# Reading a Nanobody Interface on a Bacterial Response Regulator

The surface covered here is mostly greasy. It combines an exposed strand edge near the start of the target chain, one face of a helix and some nearby loops, with several acidic residues around them. The target is a putative response regulator from Bacteria, and the sequence shown may be only one domain of it. The binder is a nanobody. No binding was measured for these notes: the structures and the effects of every mutation are computed predictions.

Target sequence: MHGPLLLDTVARRAQLNGEPLDLAAREWAVLEVLLARVEKIVSKEAIIQAVANWGEELTPNAIEVYVSRLRAKLEPAGVKIRTVRGFGYMLEEFKEKKAGR

Starting nanobody: QVQLQESGGGLVQAGGSLRLSCAKSGRNSGTNAMGWFRQAPGKEREFVAAIGWSDGDTNYADSVKGRFTILRDKGMNTAYLQMNSLEPEDTAVYYCAAIQSFGPGYYRILFWGQGTQVTVSS

Predicted complex (target, then binder):
């Protein structure tokens, strides 16, 4: 169970490989949506519906920016967010590295 | 809401043993594993061990492998951490955690226990 991504929902703090991971509030919210649906495509519209506050107008472009920022922070640890062109985003299942390398 | 109640901490000599218990109560909302974390003074809270509630699969931090054993009793709704061959470096507050796993490598902490002190003297 130690592996790259841990979200502490009580403290609202994330860890990447046991080290603190600095996530903005929107980045956290988007990541939680993707995390709940690992290996499933989530449209930009679905992400907006899940993270937007009541009455807030979030654009698909804003979601693209948040995903780009998440990708930059997460991919070095092997946590991959795939763009599925025309459909949305998918958090890929984590592939554990072989020990001893 | 889930409530976690730890017990079993205390003072022990190096080389000794302790068993921690964590009783889970309340309505389960997404919890599919239980685990233990610990926090030594001046350090970040770190993973110790976890057990899948349904399947009993275990996972351990490298620093405790071979010395600590996590167990669960589904009937008692309780997780246990058997700690053997304790070292002064194991001194910490130990926290029980209700965990939601989304597969290998992706975890969310839903609830923490209050913590129990374990002190290992040399």

Residues are numbered sequentially along each chain, not by an antibody scheme.

In the starting model, the binder's CDR3 lay along the target's strand edge. Binder residues G105, Y107 and I109 made backbone-to-backbone hydrogen bonds with target residues L5, L7 and T9. Binder Y106 reached a greasy patch formed by target L5, L35, V38, V79, L91 and F94, and its side chain hydrogen-bonded to the backbone of target E92. Binder R108 formed a salt bridge with target E32. From the framework, W112 hydrogen-bonded to target D8 and F37 rested on target L6, while F47, N59 and I99 all touched target M1.

This design was the first reference. Each step changed the current reference, and a variant replaced it only if predicted to be better.

## Facing the helix: positions 102 and 104

Step 1, F102L. Predicted outcome: gain of affinity. The mutation became part of the reference. In CDR3, F102 had sat against target L35 and A36; L102 kept only the L35 contact. Leucine is smaller but still greasy, so it may have suited L35 without needing the wider contact, though the contacts alone do not explain a gain.

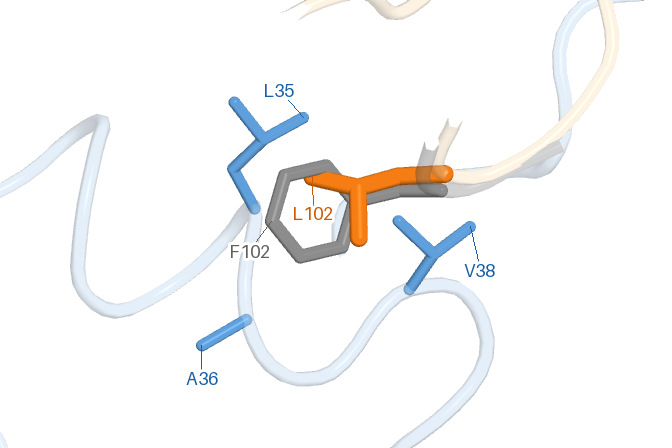
Close-up of F102L with target residues L35, A36 and V38; the old side chain is gray, the new one orange and the target blue. Here and below, any dashes link polar atoms that lie close in one sampled model; the description keeps to bonds found in a majority of the models.

Consider P104I, step 2. Relative to the reference, the affinity of the binder for the target was predicted to be neither raised nor lowered appreciably, and P104 stayed. Both side chains made only marginal contact with target F94. With so little touching the target at this position, a swap between two greasy residues plausibly had little to act on.

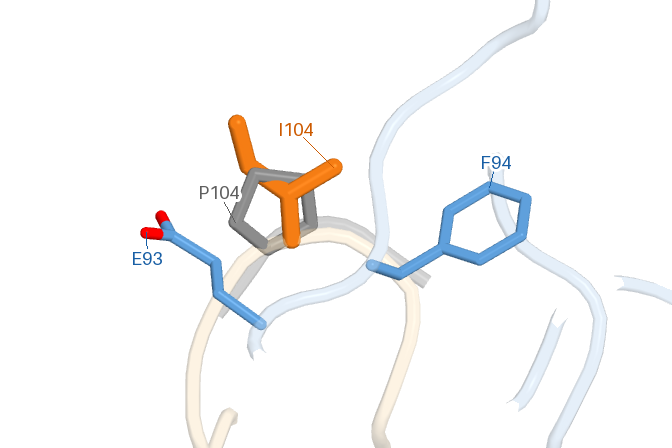
Close-up of P104I with target residues E93 and F94.

## The two tyrosines: positions 106 and 107

The Y106R variant, step 3, was predicted to bind much less strongly, so Y106 was kept. The tyrosine had filled the patch lined by target L5, L35, V38, V79, L91 and F94, and had hydrogen-bonded to the E92 backbone. With arginine, the model gave no reliable placement, so no new contacts can be read from it. A likely reason is that a charged, non-aromatic side chain is a poor substitute for tyrosine among so many greasy neighbors.

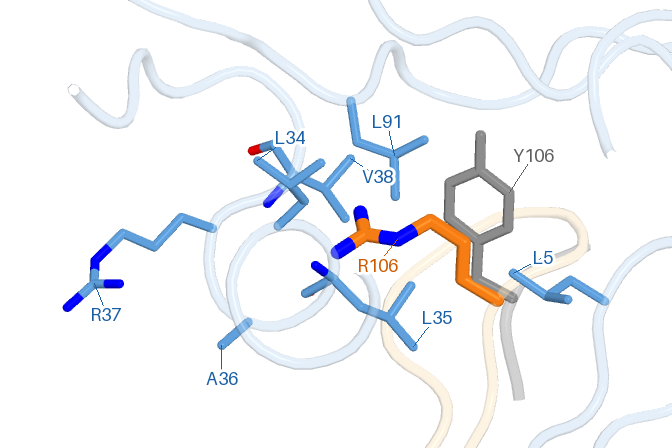
Close-up of Y106R, laid onto the earlier design's pose, with target residues L5, L34, L35, A36, R37, V38 and L91.

Relative to the reference, Y107L in step 4 was predicted to bind worse, and it was not carried forward. Y107 had covered target M1 and H2 while its backbone paired with L5 and L7. L107 kept the backbone pairing but lost both side-chain contacts. A new hydrogen bond from the backbone of binder R45 to target Q15 did not prevent the predicted loss. The smaller side chain, lacking an aromatic ring, probably covered this end of the target less well.

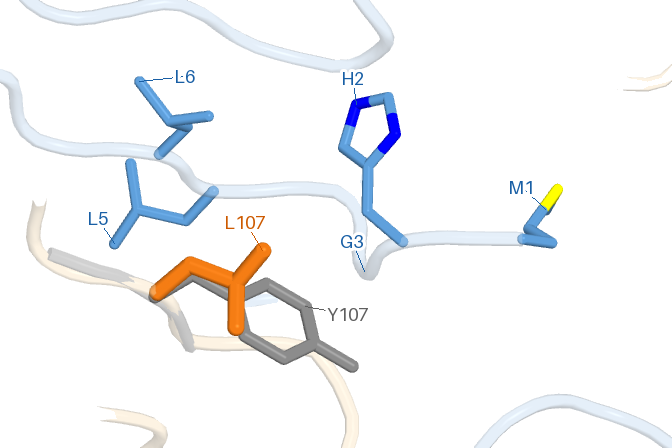
Close-up of Y107L with target residues M1, H2, G3, L5 and L6.

## CDR1 and CDR2 alongside CDR3

Step 5, N28T/T31A/P104S. Predicted outcome: large loss of affinity. The reference was unchanged. The CDR1 positions, 28 and 31, had no lasting target contact before or after. In CDR3, S104 gained contact and a hydrogen bond with target E93, and R45 again bonded to Q15, but the backbone pairing between binder G105 and target L5 disappeared. That lost pairing may have contributed; the three mutations were not separated, so none can be blamed alone.

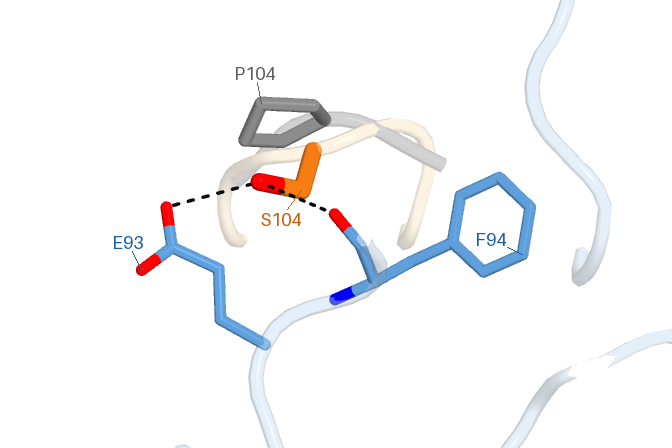
Close-up of P104S with target residues E93 and F94.

Consider N59W/Y107N/I109W, step 6. Relative to the reference, the affinity of this binder was predicted to be much lowered, and all three original residues stayed. N59, in CDR2, had touched M1 and hydrogen-bonded to its backbone. Y107 had covered M1 and H2, and I109 had rested on L6 and D8; both also belonged to the backbone pairing. The model could not place the variant dependably. Two much larger side chains and the loss of an aromatic one may have been hard to accommodate together, but their separate effects are unknown.

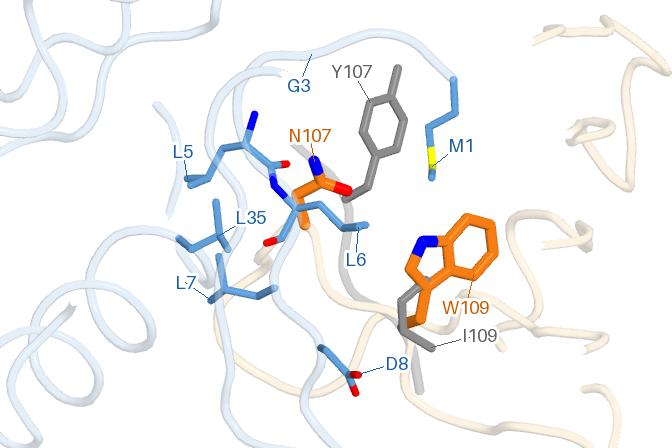
Close-up of Y107N and I109W, laid onto the earlier design's pose, with target residues M1, G3, L5, L6, L7, D8 and L35.

## The far end of the strand pairing: positions 108 and 109

The R108I variant, step 7, was predicted to bind less strongly, and R108 remained in the reference. Arginine had touched target T9 and formed a salt bridge with E32. Isoleucine kept the T9 contact but, being uncharged, could not keep the salt bridge. That loss may have contributed to the result in this version of the binder.

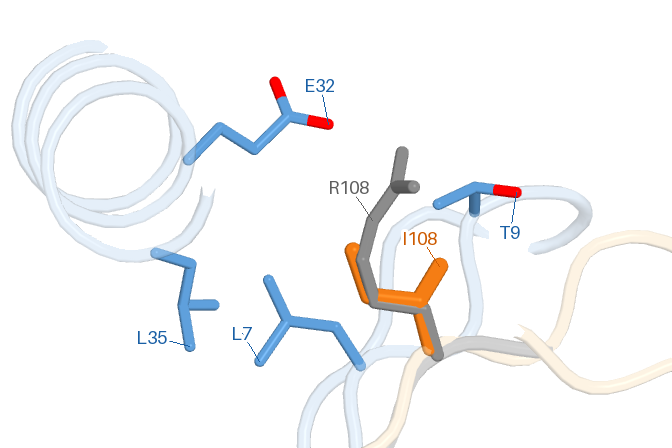
Close-up of R108I with target residues L7, T9, E32 and L35.

Relative to the reference, I109L in step 8 was predicted to bind much worse, and I109 was retained. The backbone bonds to target L7 and T9 survived, as did contact with D8, but the side chain no longer touched L6. Leucine is the same size as isoleucine but branches differently, so the predicted drop suggests that side-chain shape mattered here.

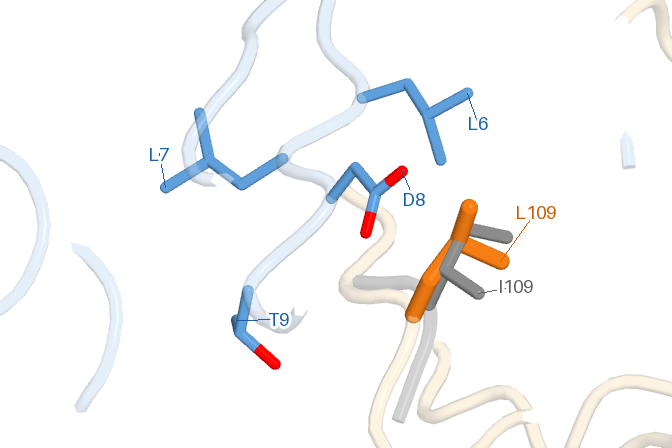
Close-up of I109L with target residues L6, L7, D8 and T9.

## The CDR3 face: positions 102, 106 and 109

Step 9, L102F/Y106L/I109A. Predicted outcome: large loss of affinity. None of the three was adopted. F102 regained contact with target A36 alongside L35. L106 still touched L5, L35, V38 and F94, but lost V79, L91 and the hydrogen bond to the E92 backbone. A109 kept its backbone bonds while losing side-chain contact with L6 and D8. Elsewhere, N59 let go of M1, R45 bonded to Q15 and binder L110 touched T9. The smaller side chains at 106 and 109 may have left the surface less well filled, but the combination cannot apportion the loss.

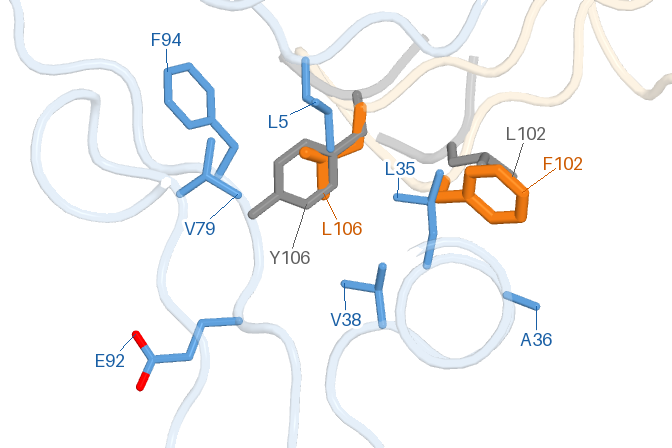
Close-up of Y106L and L102F with target residues L5, L35, A36, V38, V79, E92 and F94.

Consider I109F, step 10. Relative to the reference, the affinity of this binder was predicted to be much lowered, so I109 stayed again. The isoleucine had combined contacts to L6 and D8 with backbone bonds to L7 and T9. No trustworthy pose emerged for phenylalanine. Its larger, aromatic side chain may not have fitted the space that isoleucine occupied.

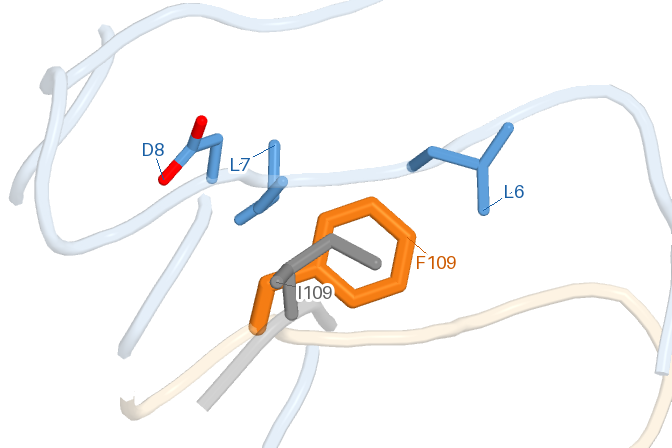
Close-up of I109F with target residues L6, L7 and D8.

## From CDR1 and CDR2 to position 108

The G52N/I99L/R108L variant, step 11, was predicted to bind more strongly, and all three mutations entered the reference. CDR2 position 52 had no lasting target contact in either version. L99 lost I99's contact with M1, while L108 gave up the E32 salt bridge and T9 contact and touched L7 instead. Around them, F47 moved from M1 to P4, Y107 gained P4, R45 bonded to Q15, and N59 lost its contact and hydrogen bond with M1. Greasy L108 plausibly suited L7, but these mixed changes do not explain the gain or show which mutation produced it.

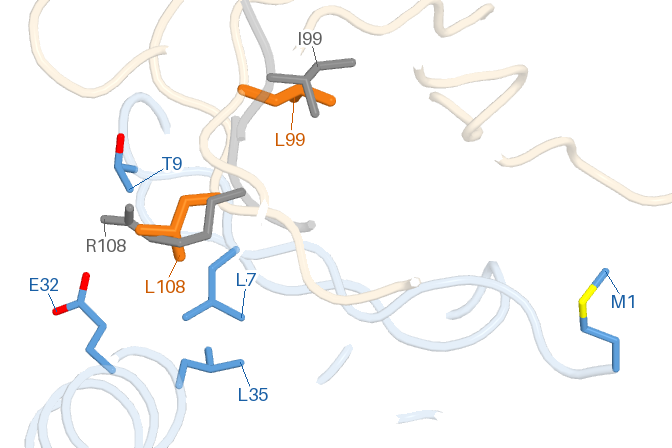
Close-up of R108L and I99L with target residues M1, L7, T9, E32 and L35.

Relative to this new reference, G30R in step 12 was predicted to bind better, and it too was carried forward. G30, in CDR1, had no lasting target contact. R30 came only marginally close to target E32, while L108 gained contact with T9. Attraction between opposite charges on R30 and E32 may have helped, although the modelled contact was slight.

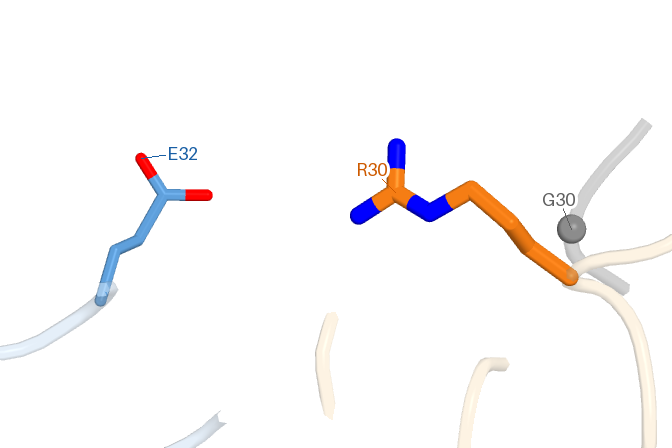
Close-up of G30R with target residue E32.

## CDR3 in the updated binder

Step 13, Y106N. Predicted outcome: large loss of affinity. Y106 was kept. It had still filled the patch of L5, L35, V38, V79, L91 and F94, also touched E93, and held its hydrogen bond to the E92 backbone. The asparagine variant had no dependable pose. Asparagine is smaller, polar and non-aromatic, so it was probably a weak replacement in this greasy setting.

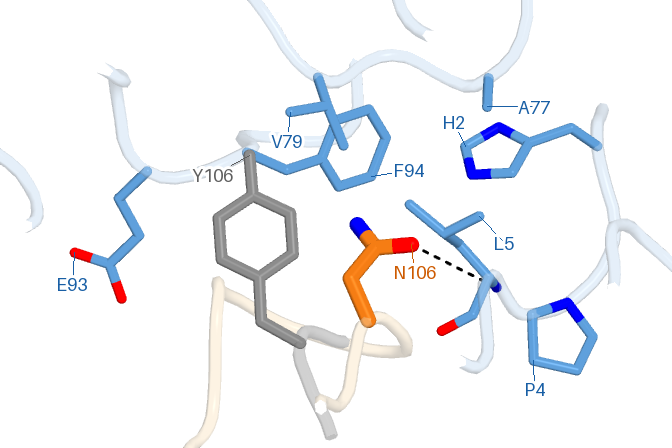
Close-up of Y106N with target residues H2, P4, L5, A77, V79, E93 and F94.

Consider L102P, step 14. Relative to the reference, the affinity of this binder was predicted to be neither raised nor lowered appreciably, and L102 remained. P102 kept contact with L35 and added V38, while nearby L108 touched E32. Proline preserved a compact, greasy surface at this position, which may be why little changed.

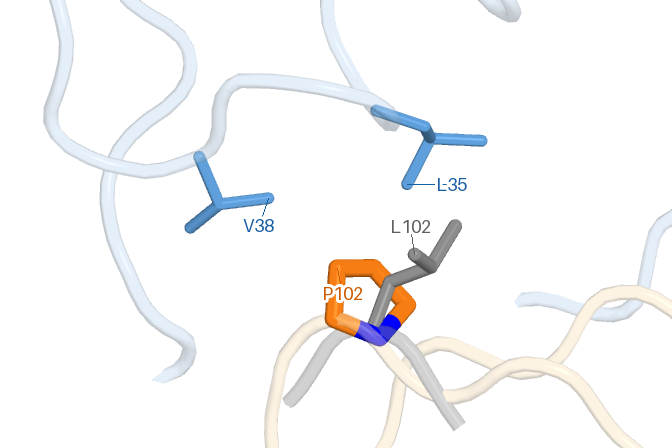
Close-up of L102P with target residues L35 and V38.

The Y107D variant, step 15, was predicted to bind much less strongly, so Y107 stayed. The tyrosine had rested on target P4 and L6 and paired through its backbone with L5 and L7. D107 had no lasting contact, and the whole predicted pose shifted. The R45 bond to Q15, the F47 contact with P4 and the L108 contact with L7 all went. A small, negatively charged side chain was plausibly unsuited to replace an aromatic one beside P4 and L6.

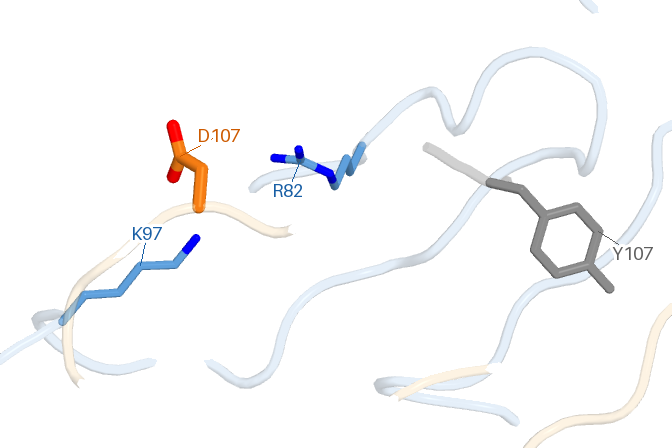
Close-up of Y107D, with the old binder laid onto the new pose, and target residues R82 and K97.

Relative to the reference, N59Y/G105V/I109Y in step 16 was predicted to bind much worse, and none of the three was adopted. N59 had only grazed P4, G105 had paired with L5, and I109 had paired with L7 and T9 while touching D8. The variant's placement was too uncertain to assign contacts. Added bulk at all three positions may have disturbed the fit, but the step does not isolate a culprit.

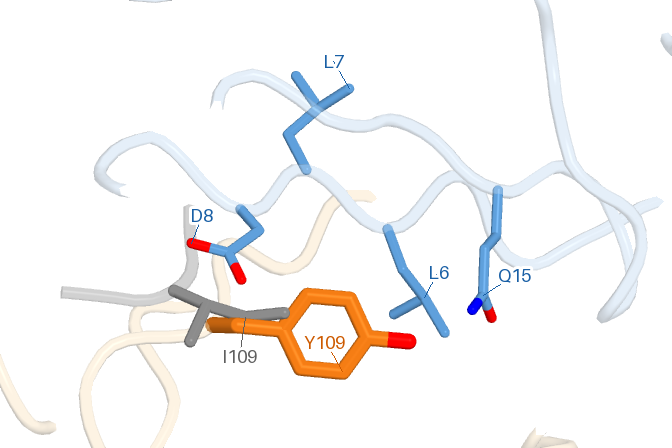
Close-up of I109Y with target residues L6, L7, D8 and Q15.

## The complete interface

The best design was the reference established by G30R. It carried G30R, G52N, I99L, F102L and R108L relative to the start, and was predicted to bind far better than the starting nanobody.

Final nanobody: QVQLQESGGGLVQAGGSLRLSCAKSGRNSRTNAMGWFRQAPGKEREFVAAINWSDGDTNYADSVKGRFTILRDKGMNTAYLQMNSLEPEDTAVYYCAALQSLGPGYYLILFWGQGTQVTVSS

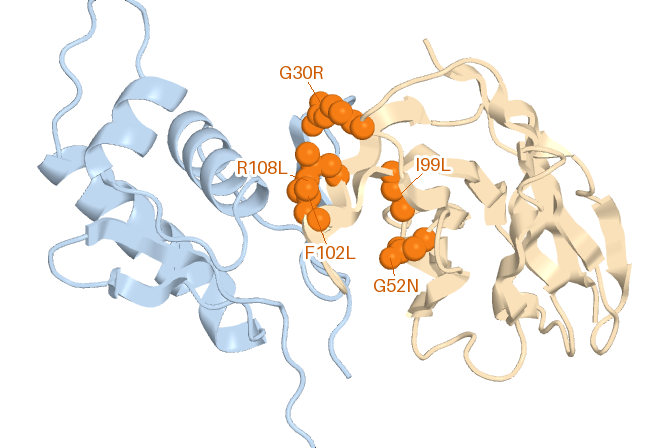
The whole final complex, with the target in pale blue, the binder in pale orange and the side chains that differ from the start as orange spheres.

## What this target wants from a binder

The predictions favor a CDR3 that pairs with the target's strand edge at L5, L7 and T9 and fills the greasy surface beside it. Position 106 carries much of that interface and favors tyrosine: arginine and asparagine each looked much worse, and leucine appeared only in a losing combination. Position 107 also favors tyrosine, since leucine was predicted to be worse and aspartate much worse.

Position 109 favors isoleucine specifically. Leucine and phenylalanine each brought a large predicted loss, while alanine, tryptophan and tyrosine featured only in losing combinations. Preserving the backbone bonds was not enough to rescue leucine.

Position 102 favors a compact greasy residue facing L35, with leucine predicted to beat phenylalanine and proline about equal to leucine. Position 104 tolerated isoleucine, while its serine result remains tangled with two CDR1 mutations. At 108, context matters: isoleucine looked worse than arginine, yet leucine belonged to a favorable trio, so neither the salt bridge to E32 nor a greasy replacement is a general rule.

In CDR1, arginine at 30 is favored, perhaps because E32 is nearby. Bulky changes at 59 and 105 deserve caution, but were never tested alone. Above all, the predictions advise against placing charged or small polar side chains where Y106 and Y107 meet the greasy surface, and against treating I109 as interchangeable with other greasy residues.